Designing a minibinder against an esterase

The target is an esterase, an enzyme that hydrolyses ester bonds, and the sequence may be just one domain of it. Its site consists of an exposed strand edge with neighbouring helices and loops.

Target sequence: MPEVTIERTVEWYDTDAAGHQHHSVILRWAEAAEAELLRQHDVAWLFGRTPRVRHEVDYRSRLWFGEVCKTRFWVDRFGRTSLTFAFEVHGQNGLVANGSVVVVHAEPDQDKATPWPDEVVAALGGRS

Starting binder, 82 residues: MARYEAVVGNVHAIVTVFDEPDGGRVRFRVEFPGFDRVDSDSELAELNEAFQSLLAQVEREDPDHYDDVAAVLRSFLEREAR

In silico complex, binder last:
């Protein structure tokens, strides 16, 4: 299974009054991890061709300013026209959040999900 | 559990909030049934309008989760606006 882990520190603006919303930082970290996973497998060109059709996040505990967190992000399921990513965010005291993202393959000039190109299948699929 | 739904033009958006009884965990689910691609300024405007409709529903029915739902939806908008 393709997998990446990134490390981020909770910044001051992640805890500001508009965002006693540490939840948005988790979503940004998951997206950063997605980008890194795609870059590591030489398929970063997929950004802009993977519209998101479902997102689920389970928030389990609070984050604190200055807390160092690791986001583990992996391919959970590789379908013919879709891809399910899963992620976990671990803080200093254990699991902070986990979730999933489902994307489909669509070229910029198409409005329907299409099969993944062979190079994407080779890079991200066929491993369990 | 609370479920909010909006349909604006080609955008169908659903937010589900799962609030645990002990108050220690909250889960959010955002769904776009079927394939929902934003490829024009008018479609991005429809997505934003759908999200404002969802937020108005949350503010009315479950204001304690308004900021959390807004953060989830904002993250989605930022990805679609790229």
């Amino acid at each position: 299974m393709p997998e990446v882990t990134i490390e981020r520190t909770v910044e001051w603006y992640d805890t500001d009054a508009a965002g006693h919303q540490h939840h948005s930082v988790i979503l940004r970290w998951a997206e950063a991890a997605e980008a890194e996973l795609l870059r590591q497998h030489d398929v970063a060109w997929l950004f802009g061709r993977t519209p998101r059709v479902r997102h689920e996040v389970d928030y389990r505990s609070r984050l604190w300013f200055g807390e160092v967190c690791k986001t583990r992000f992996w391919v959970d399921r590789f379908g013919r026209t879709s891809l399910t990513f899963a992620f976990e965010v671990h803080g200093q005291n254990g699991l902070v959040a986990n979730g999933s993202v489902v994307v489909v393959h669509a070229e910029p000039d198409q409005d329907k999900a299409t099969p993944w190109p062979d190079e994407v299948v080779a890079a991200l699929g066929g491993r369990s | 559990m609370a479920r909010y739904e909006a349909v604006v033009g080609n955008v169908h958006a659903i937010v589900t909030v799962f609030d645990e009884p002990d108050g220690g965990r909250v889960r959010f689910r955002v769904e776009f049934p079927g394939f929902d691609r934003v490829d024009s300024d008018s479609e991005l405007a429809e997505l934003n309008e759908a999200f404002q409709s969802l937020l108005a529903q949350v503010e009315r029915e479950d204001p304690d989760h308004y900021d959390d739902v807004a953060a989830v939806l904002r993250s989605f908008l930022e990805r679609e606006a790229r």

At the start, the binder's third strand pairs with the target's backbone from Val53 to Tyr59, while the following loop and the second helix make further contacts. All structures and binding outcomes here are computed, not measured. Each candidate modifies the incumbent, the best design so far, and is compared with it. Substitutions are always in the binder and carry forward only where stated.

1. Do isoleucine in place of Arg27 and lysine in place of Glu31 help or hurt predicted binding? Result: They hurt. The model finds no reliable binding pose. In the incumbent, Arg27 lies against target Val57 and Asp58, and binder Glu31 against target Arg54. Both substitutions remove a charge complementary to the target, so either could be responsible.

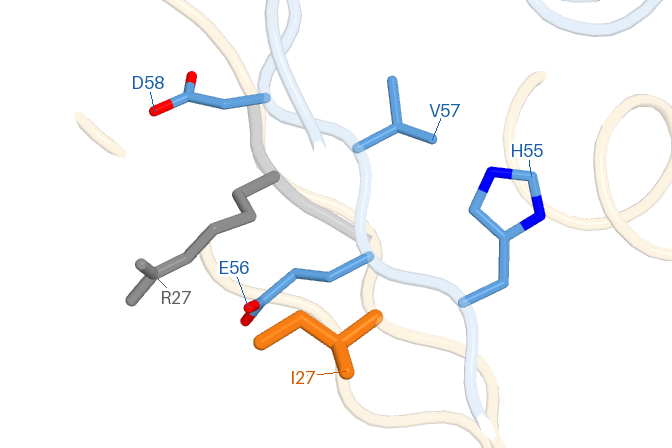
Isoleucine in place of Arg27, overlaid on the incumbent's pose near target Glu56, Val57 and Asp58, with the old side chain gray, the new orange and target residues blue. Throughout, dashed lines are the polar contacts of just the one model drawn; the text goes by what most predictions agree on, which may be fewer bonds.

2. Do leucine in place of Arg27 and lysine in place of Arg29 enhance binding? Result: No, they reduce predicted binding. The binder's placement becomes uncertain. Arg29 forms a salt bridge with target Glu56 in the incumbent. Lysine keeps the charge with less reach, while leucine removes the charge beside target Asp58, and either may contribute.

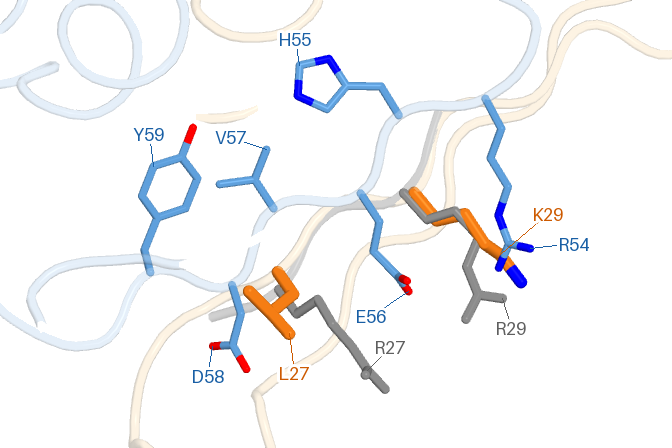
Leucine and lysine in place of Arg27 and Arg29, overlaid on the incumbent's pose along target Arg54 to Tyr59.

3. How do glutamate in place of Arg25 and alanine in place of Phe28 alter the interaction? Result: The predicted interaction is diminished. No dependable complex emerges. Glutamate should relieve the repulsion between Arg25 and target Arg60, but losing the Phe28 ring against target Tyr59 may outweigh that.

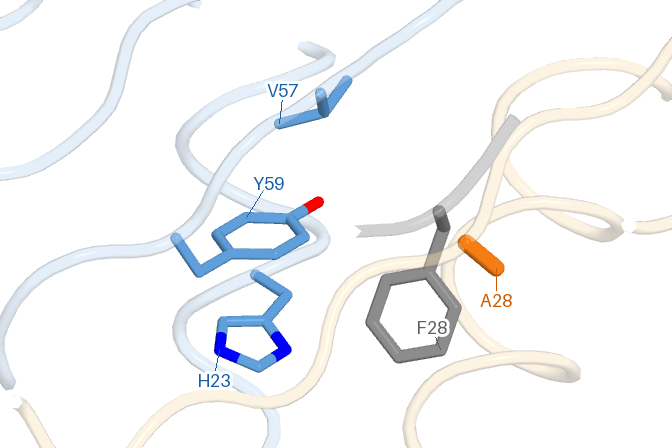
Alanine in place of Phe28, overlaid on the incumbent's pose near target His23, Val57 and Tyr59.

4. Do leucine in place of Arg27 and tryptophan in place of Arg37 make a better or a worse binder? Result: A worse binder, by prediction. Its pose is unresolved. Arg37 hydrogen-bonds to the backbone of target Gly48 in the incumbent, and a bulky ring may fit poorly there, though losing Arg27 could also explain the decline.

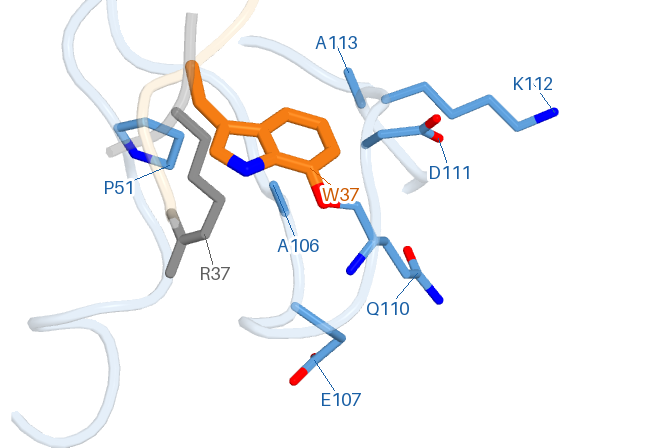
Tryptophan in place of Arg37, near target Pro51, Ala106 and Asp111.

5. Do glutamate in place of Phe76 and methionine in place of Arg79 help or hurt? Result: They hurt predicted binding. The model cannot place the binder securely. In the incumbent, Phe76 rests against target Arg52 and His55, and Arg79 forms salt bridges with target Glu31 and Glu34. Putting a charge in a packed position and removing those bridges could both be costly.

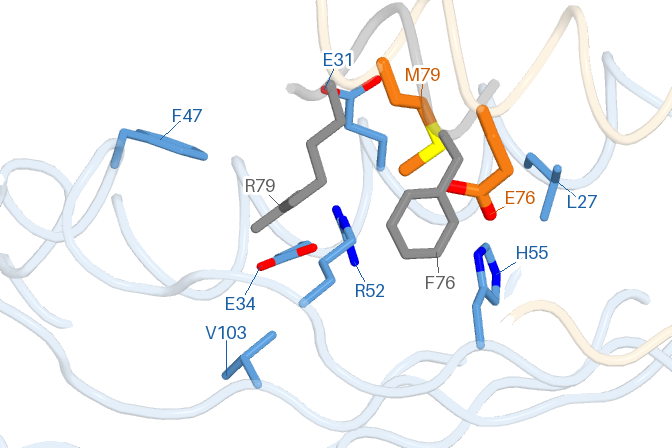
Glutamate and methionine in place of Phe76 and Arg79, near target Glu31, Glu34, Arg52 and His55.

6. Do threonine in place of Arg37 and isoleucine in place of Glu80 enhance binding? Result: No, modelled binding is reduced. The arrangement of the complex is uncertain. Glu80 only grazes target Arg52 in the incumbent, so the likelier cause is that threonine lacks arginine's reach toward target Gly48.

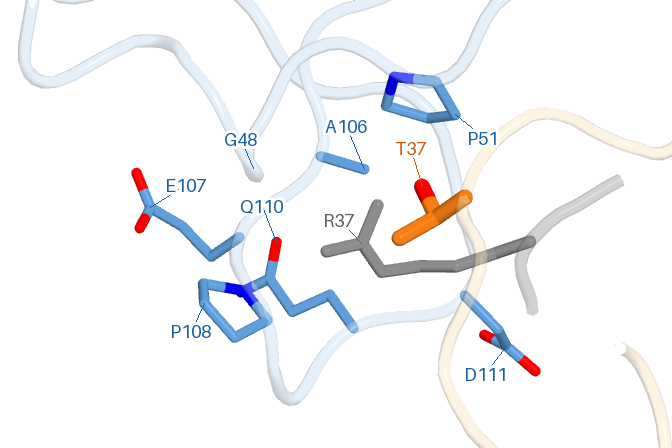
Threonine in place of Arg37, overlaid on the incumbent's pose near target Gly48, Pro51 and Pro108.

7. How does serine in place of Asp67 alter the interaction? Result: The predicted interaction is essentially unaltered. Asp67 touches target His20, whereas serine has no consistent partner, suggesting that this contact is dispensable.

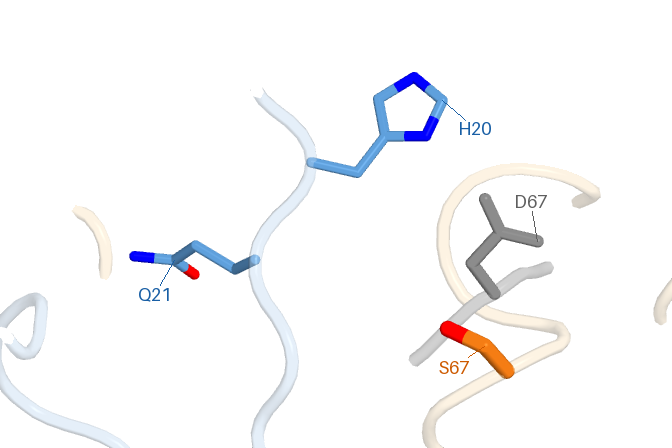
Serine in place of Asp67, near target His20 and Gln21.

8. Does glutamate in place of Asp68 make a better or a worse binder? Result: A worse predicted binder. No trustworthy pose remains. The incumbent's Asp68 nestles against target His23 and hydrogen-bonds to it. Glutamate has the same charge, so its extra length probably spoils the fit.

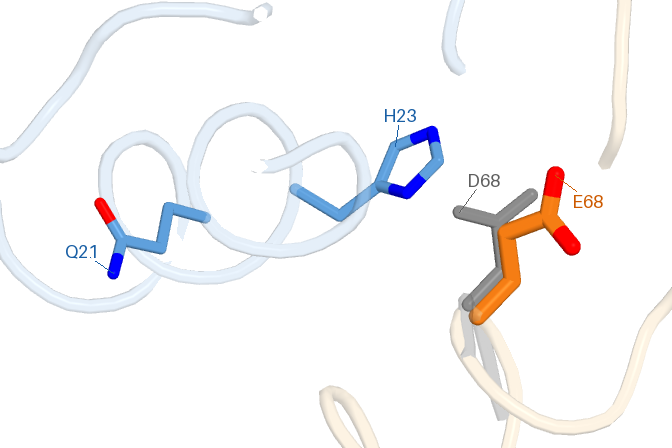
Glutamate in place of Asp68, near target Gln21 and His23.

9. Do proline in place of Arg29 and phenylalanine in place of Glu80 help or hurt? Result: They hurt computed binding. The binder has no settled placement. Proline cannot retain the salt bridge to target Glu56 and tends to disrupt strands, making it a likelier cause than losing Glu80's marginal contact.

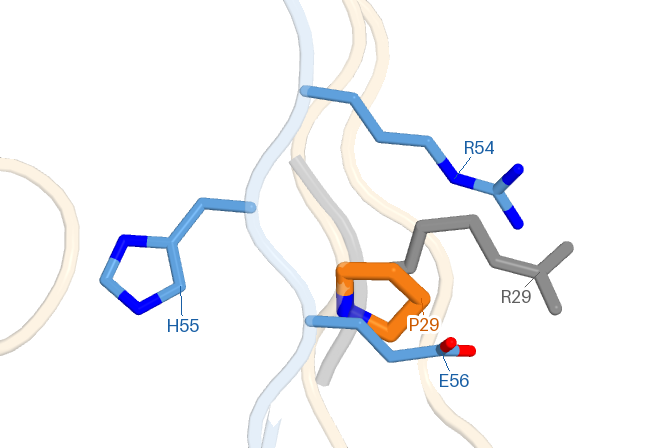
Proline in place of Arg29, overlaid on the incumbent's pose near target Arg54, His55 and Glu56.

10. Does tyrosine in place of Glu80 enhance binding? Result: No, predicted binding is about the same. Glu80 scarcely reaches target Arg52 and tyrosine makes no lasting contact, so this position appears peripheral.

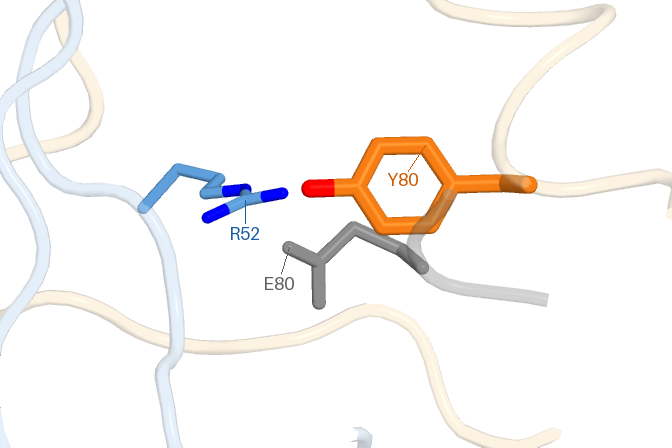
Tyrosine in place of Glu80, near target Arg52.

11. How do isoleucine in place of Phe35 and histidine in place of Asp68 alter the interaction? Result: The modelled interaction stays much the same. Isoleucine loses Phe35's contacts with a target patch including Pro51, Val104 and Ala106. Histidine lies against target His23 and Tyr59 without aspartate's hydrogen bond. Elsewhere, binder Phe32 gains packing with target Val53 and binder Arg37 bonds to the backbone of target Pro108, while binder Arg79 loses its bridge to target Glu31. Gains and losses may cancel.

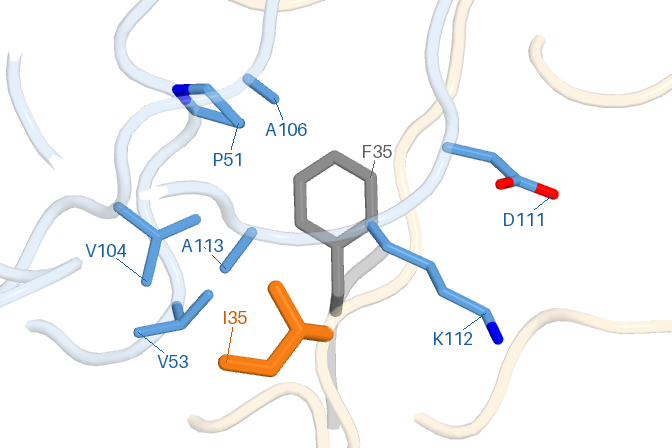
Isoleucine in place of Phe35, near target Pro51, Val104 and Ala106.

12. Does valine in place of Arg37 make a better or a worse binder? Result: It is predicted to be worse. The pose becomes unreliable. Valine's short, nonpolar side chain cannot replace arginine's hydrogen bond to target Gly48, suggesting that this position needs reach and polarity.

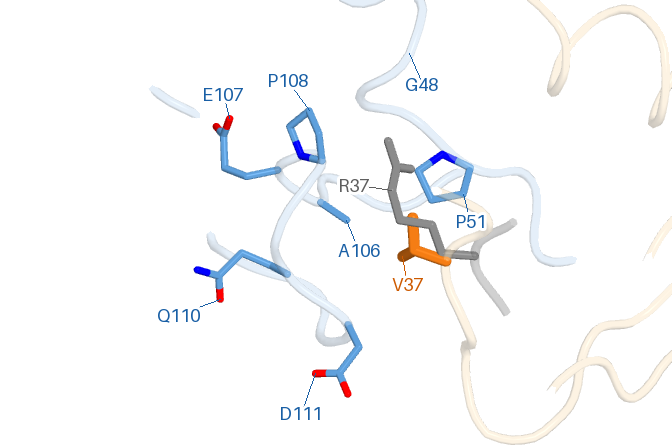
Valine in place of Arg37, near target Gly48, Pro51 and Pro108.

13. Does glutamine in place of Glu31 help or hurt? Result: It hurts predicted binding. No convincing complex forms in the model. Binder Glu31 lies against target Arg54 in the incumbent. Glutamine is similar in size but neutral, which points to lost charge attraction.

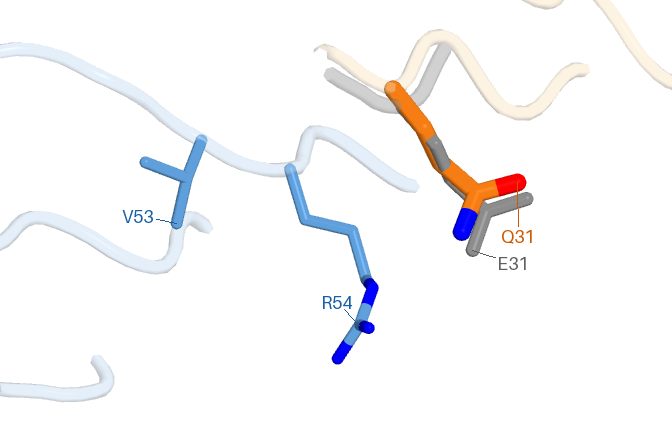
Glutamine in place of binder Glu31, near target Val53 and Arg54.

14. Do isoleucine in place of Phe28 and arginine in place of Asp39 enhance binding? Result: Yes, they enhance predicted binding. Isoleucine, which favors strands, keeps the backbone hydrogen bond with target Val57 but loses the packing against target Tyr59, which binder Val26 now supplies. Binder Arg27 gains a salt bridge to target Asp58, and binder Ser75 a hydrogen bond to target Arg52. Residue 39 only brushes target Pro108, before and after. The strand may sit better, though neither substitution is tested alone. Both carry forward.

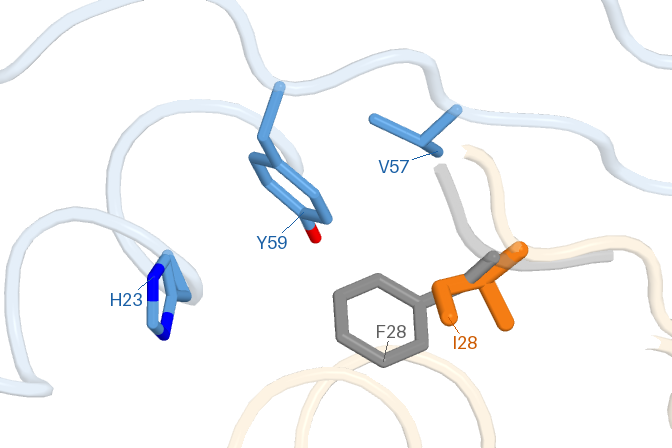
Isoleucine in place of Phe28, near target His23, Val57 and Tyr59.

15. How do methionine in place of Phe35 and histidine in place of Arg37 alter the interaction? Result: The predicted interaction is about unchanged. Phe35 only skims target Val53 in this incumbent, and methionine finds no regular partner. Histidine trades arginine's bond to target Gly48 for contact with target Asp111 and Lys112, which may compensate.

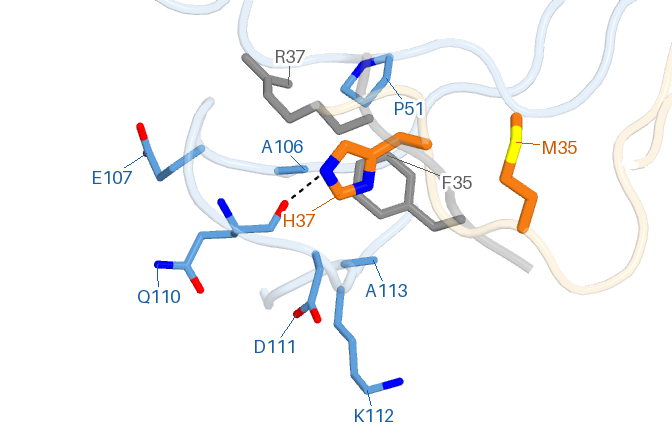
Methionine and histidine in place of Phe35 and Arg37, near target Pro51, Asp111 and Lys112.

16. Do valine in place of Asp36 and histidine in place of Ser75 make a better or a worse binder? Result: A far better binder, by prediction. Valine lightly touches target Pro51 and Arg52, where aspartate has no stable contact. Histidine keeps serine's contact with target Leu27, adds target Arg28, and hydrogen-bonds to target Glu31 instead of Arg52. Binder Arg27 and Arg39 gain salt bridges to target Glu56 and Asp111, respectively, although the binder's helix loses bonds to target His23 and Glu34. Fuller helix packing, a better-seated loop or both may explain the gain. Both substitutions carry forward.

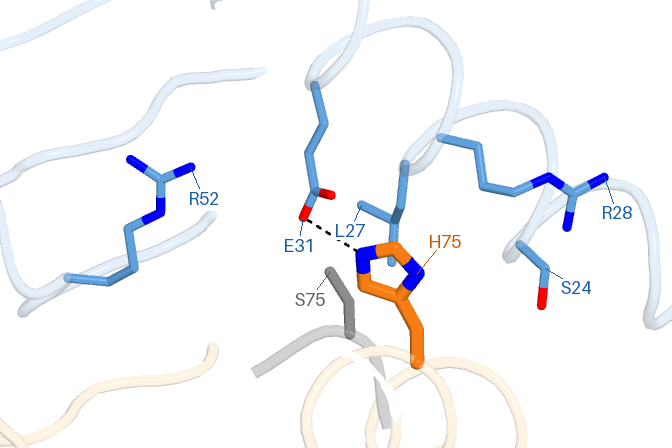
Histidine in place of Ser75, near target Leu27, Arg28, Glu31 and Arg52.

17. Does isoleucine in place of Phe76 help or hurt? Result: It helps predicted binding. Both side chains rest against target His55. Binder Val36 now forms a backbone hydrogen bond with target Arg52, and binder Arg37 bonds to the backbone of target Ala106 instead of Gly48. The smaller side chain may let the loop settle closer, even though binder Arg27 loses its bridge to target Glu56. The substitution is kept.

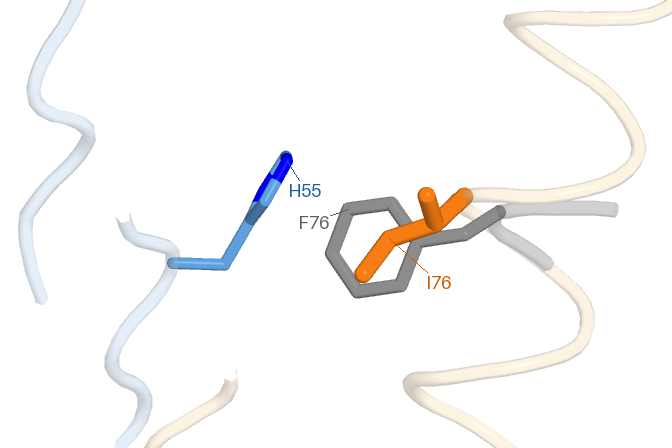
Isoleucine in place of Phe76, beside target His55.

The best design is candidate 17, which combines Ile28, Val36, Arg39, His75 and Ile76 and is predicted to bind far better than the start.

Final sequence: MARYEAVVGNVHAIVTVFDEPDGGRVRIRVEFPGFVRVRSDSELAELNEAFQSLLAQVEREDPDHYDDVAAVLRHILEREAR

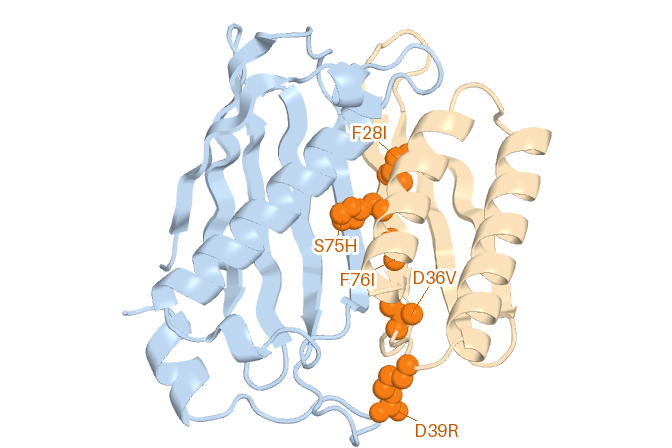
The final complex, with the target pale blue, the binder pale orange and side chains that differ from the start as orange spheres.

The predictions favor a binder strand that pairs with target Val53 to Tyr59 through the backbone of binder positions 26, 28, 30 and 32. Its charges should complement the target's: arginines at 27 and 29 face target Asp58 and Glu56, and glutamate at 31 faces target Arg54. In the binder's loop, position 37 prefers a polar side chain with reach, such as arginine, while position 35 appears tolerant of other hydrophobic residues.

On the binder's helix, they favor aspartate at 68 beside target His23, isoleucine at 76 against target His55, and arginines at 79 and 82 near the acidic patch of target Glu31 and Glu34. Binder Ile28 with Arg39, and Val36 with His75, are supported only as pairs. The clearest things to avoid in the binder are losing the negative charge at 31, a short nonpolar residue at 37 and glutamate at 68. Paired substitutions also argue against hydrophobic residues at 27, alanine at 28, proline at 29, and an acid at 76 combined with a neutral residue at 79.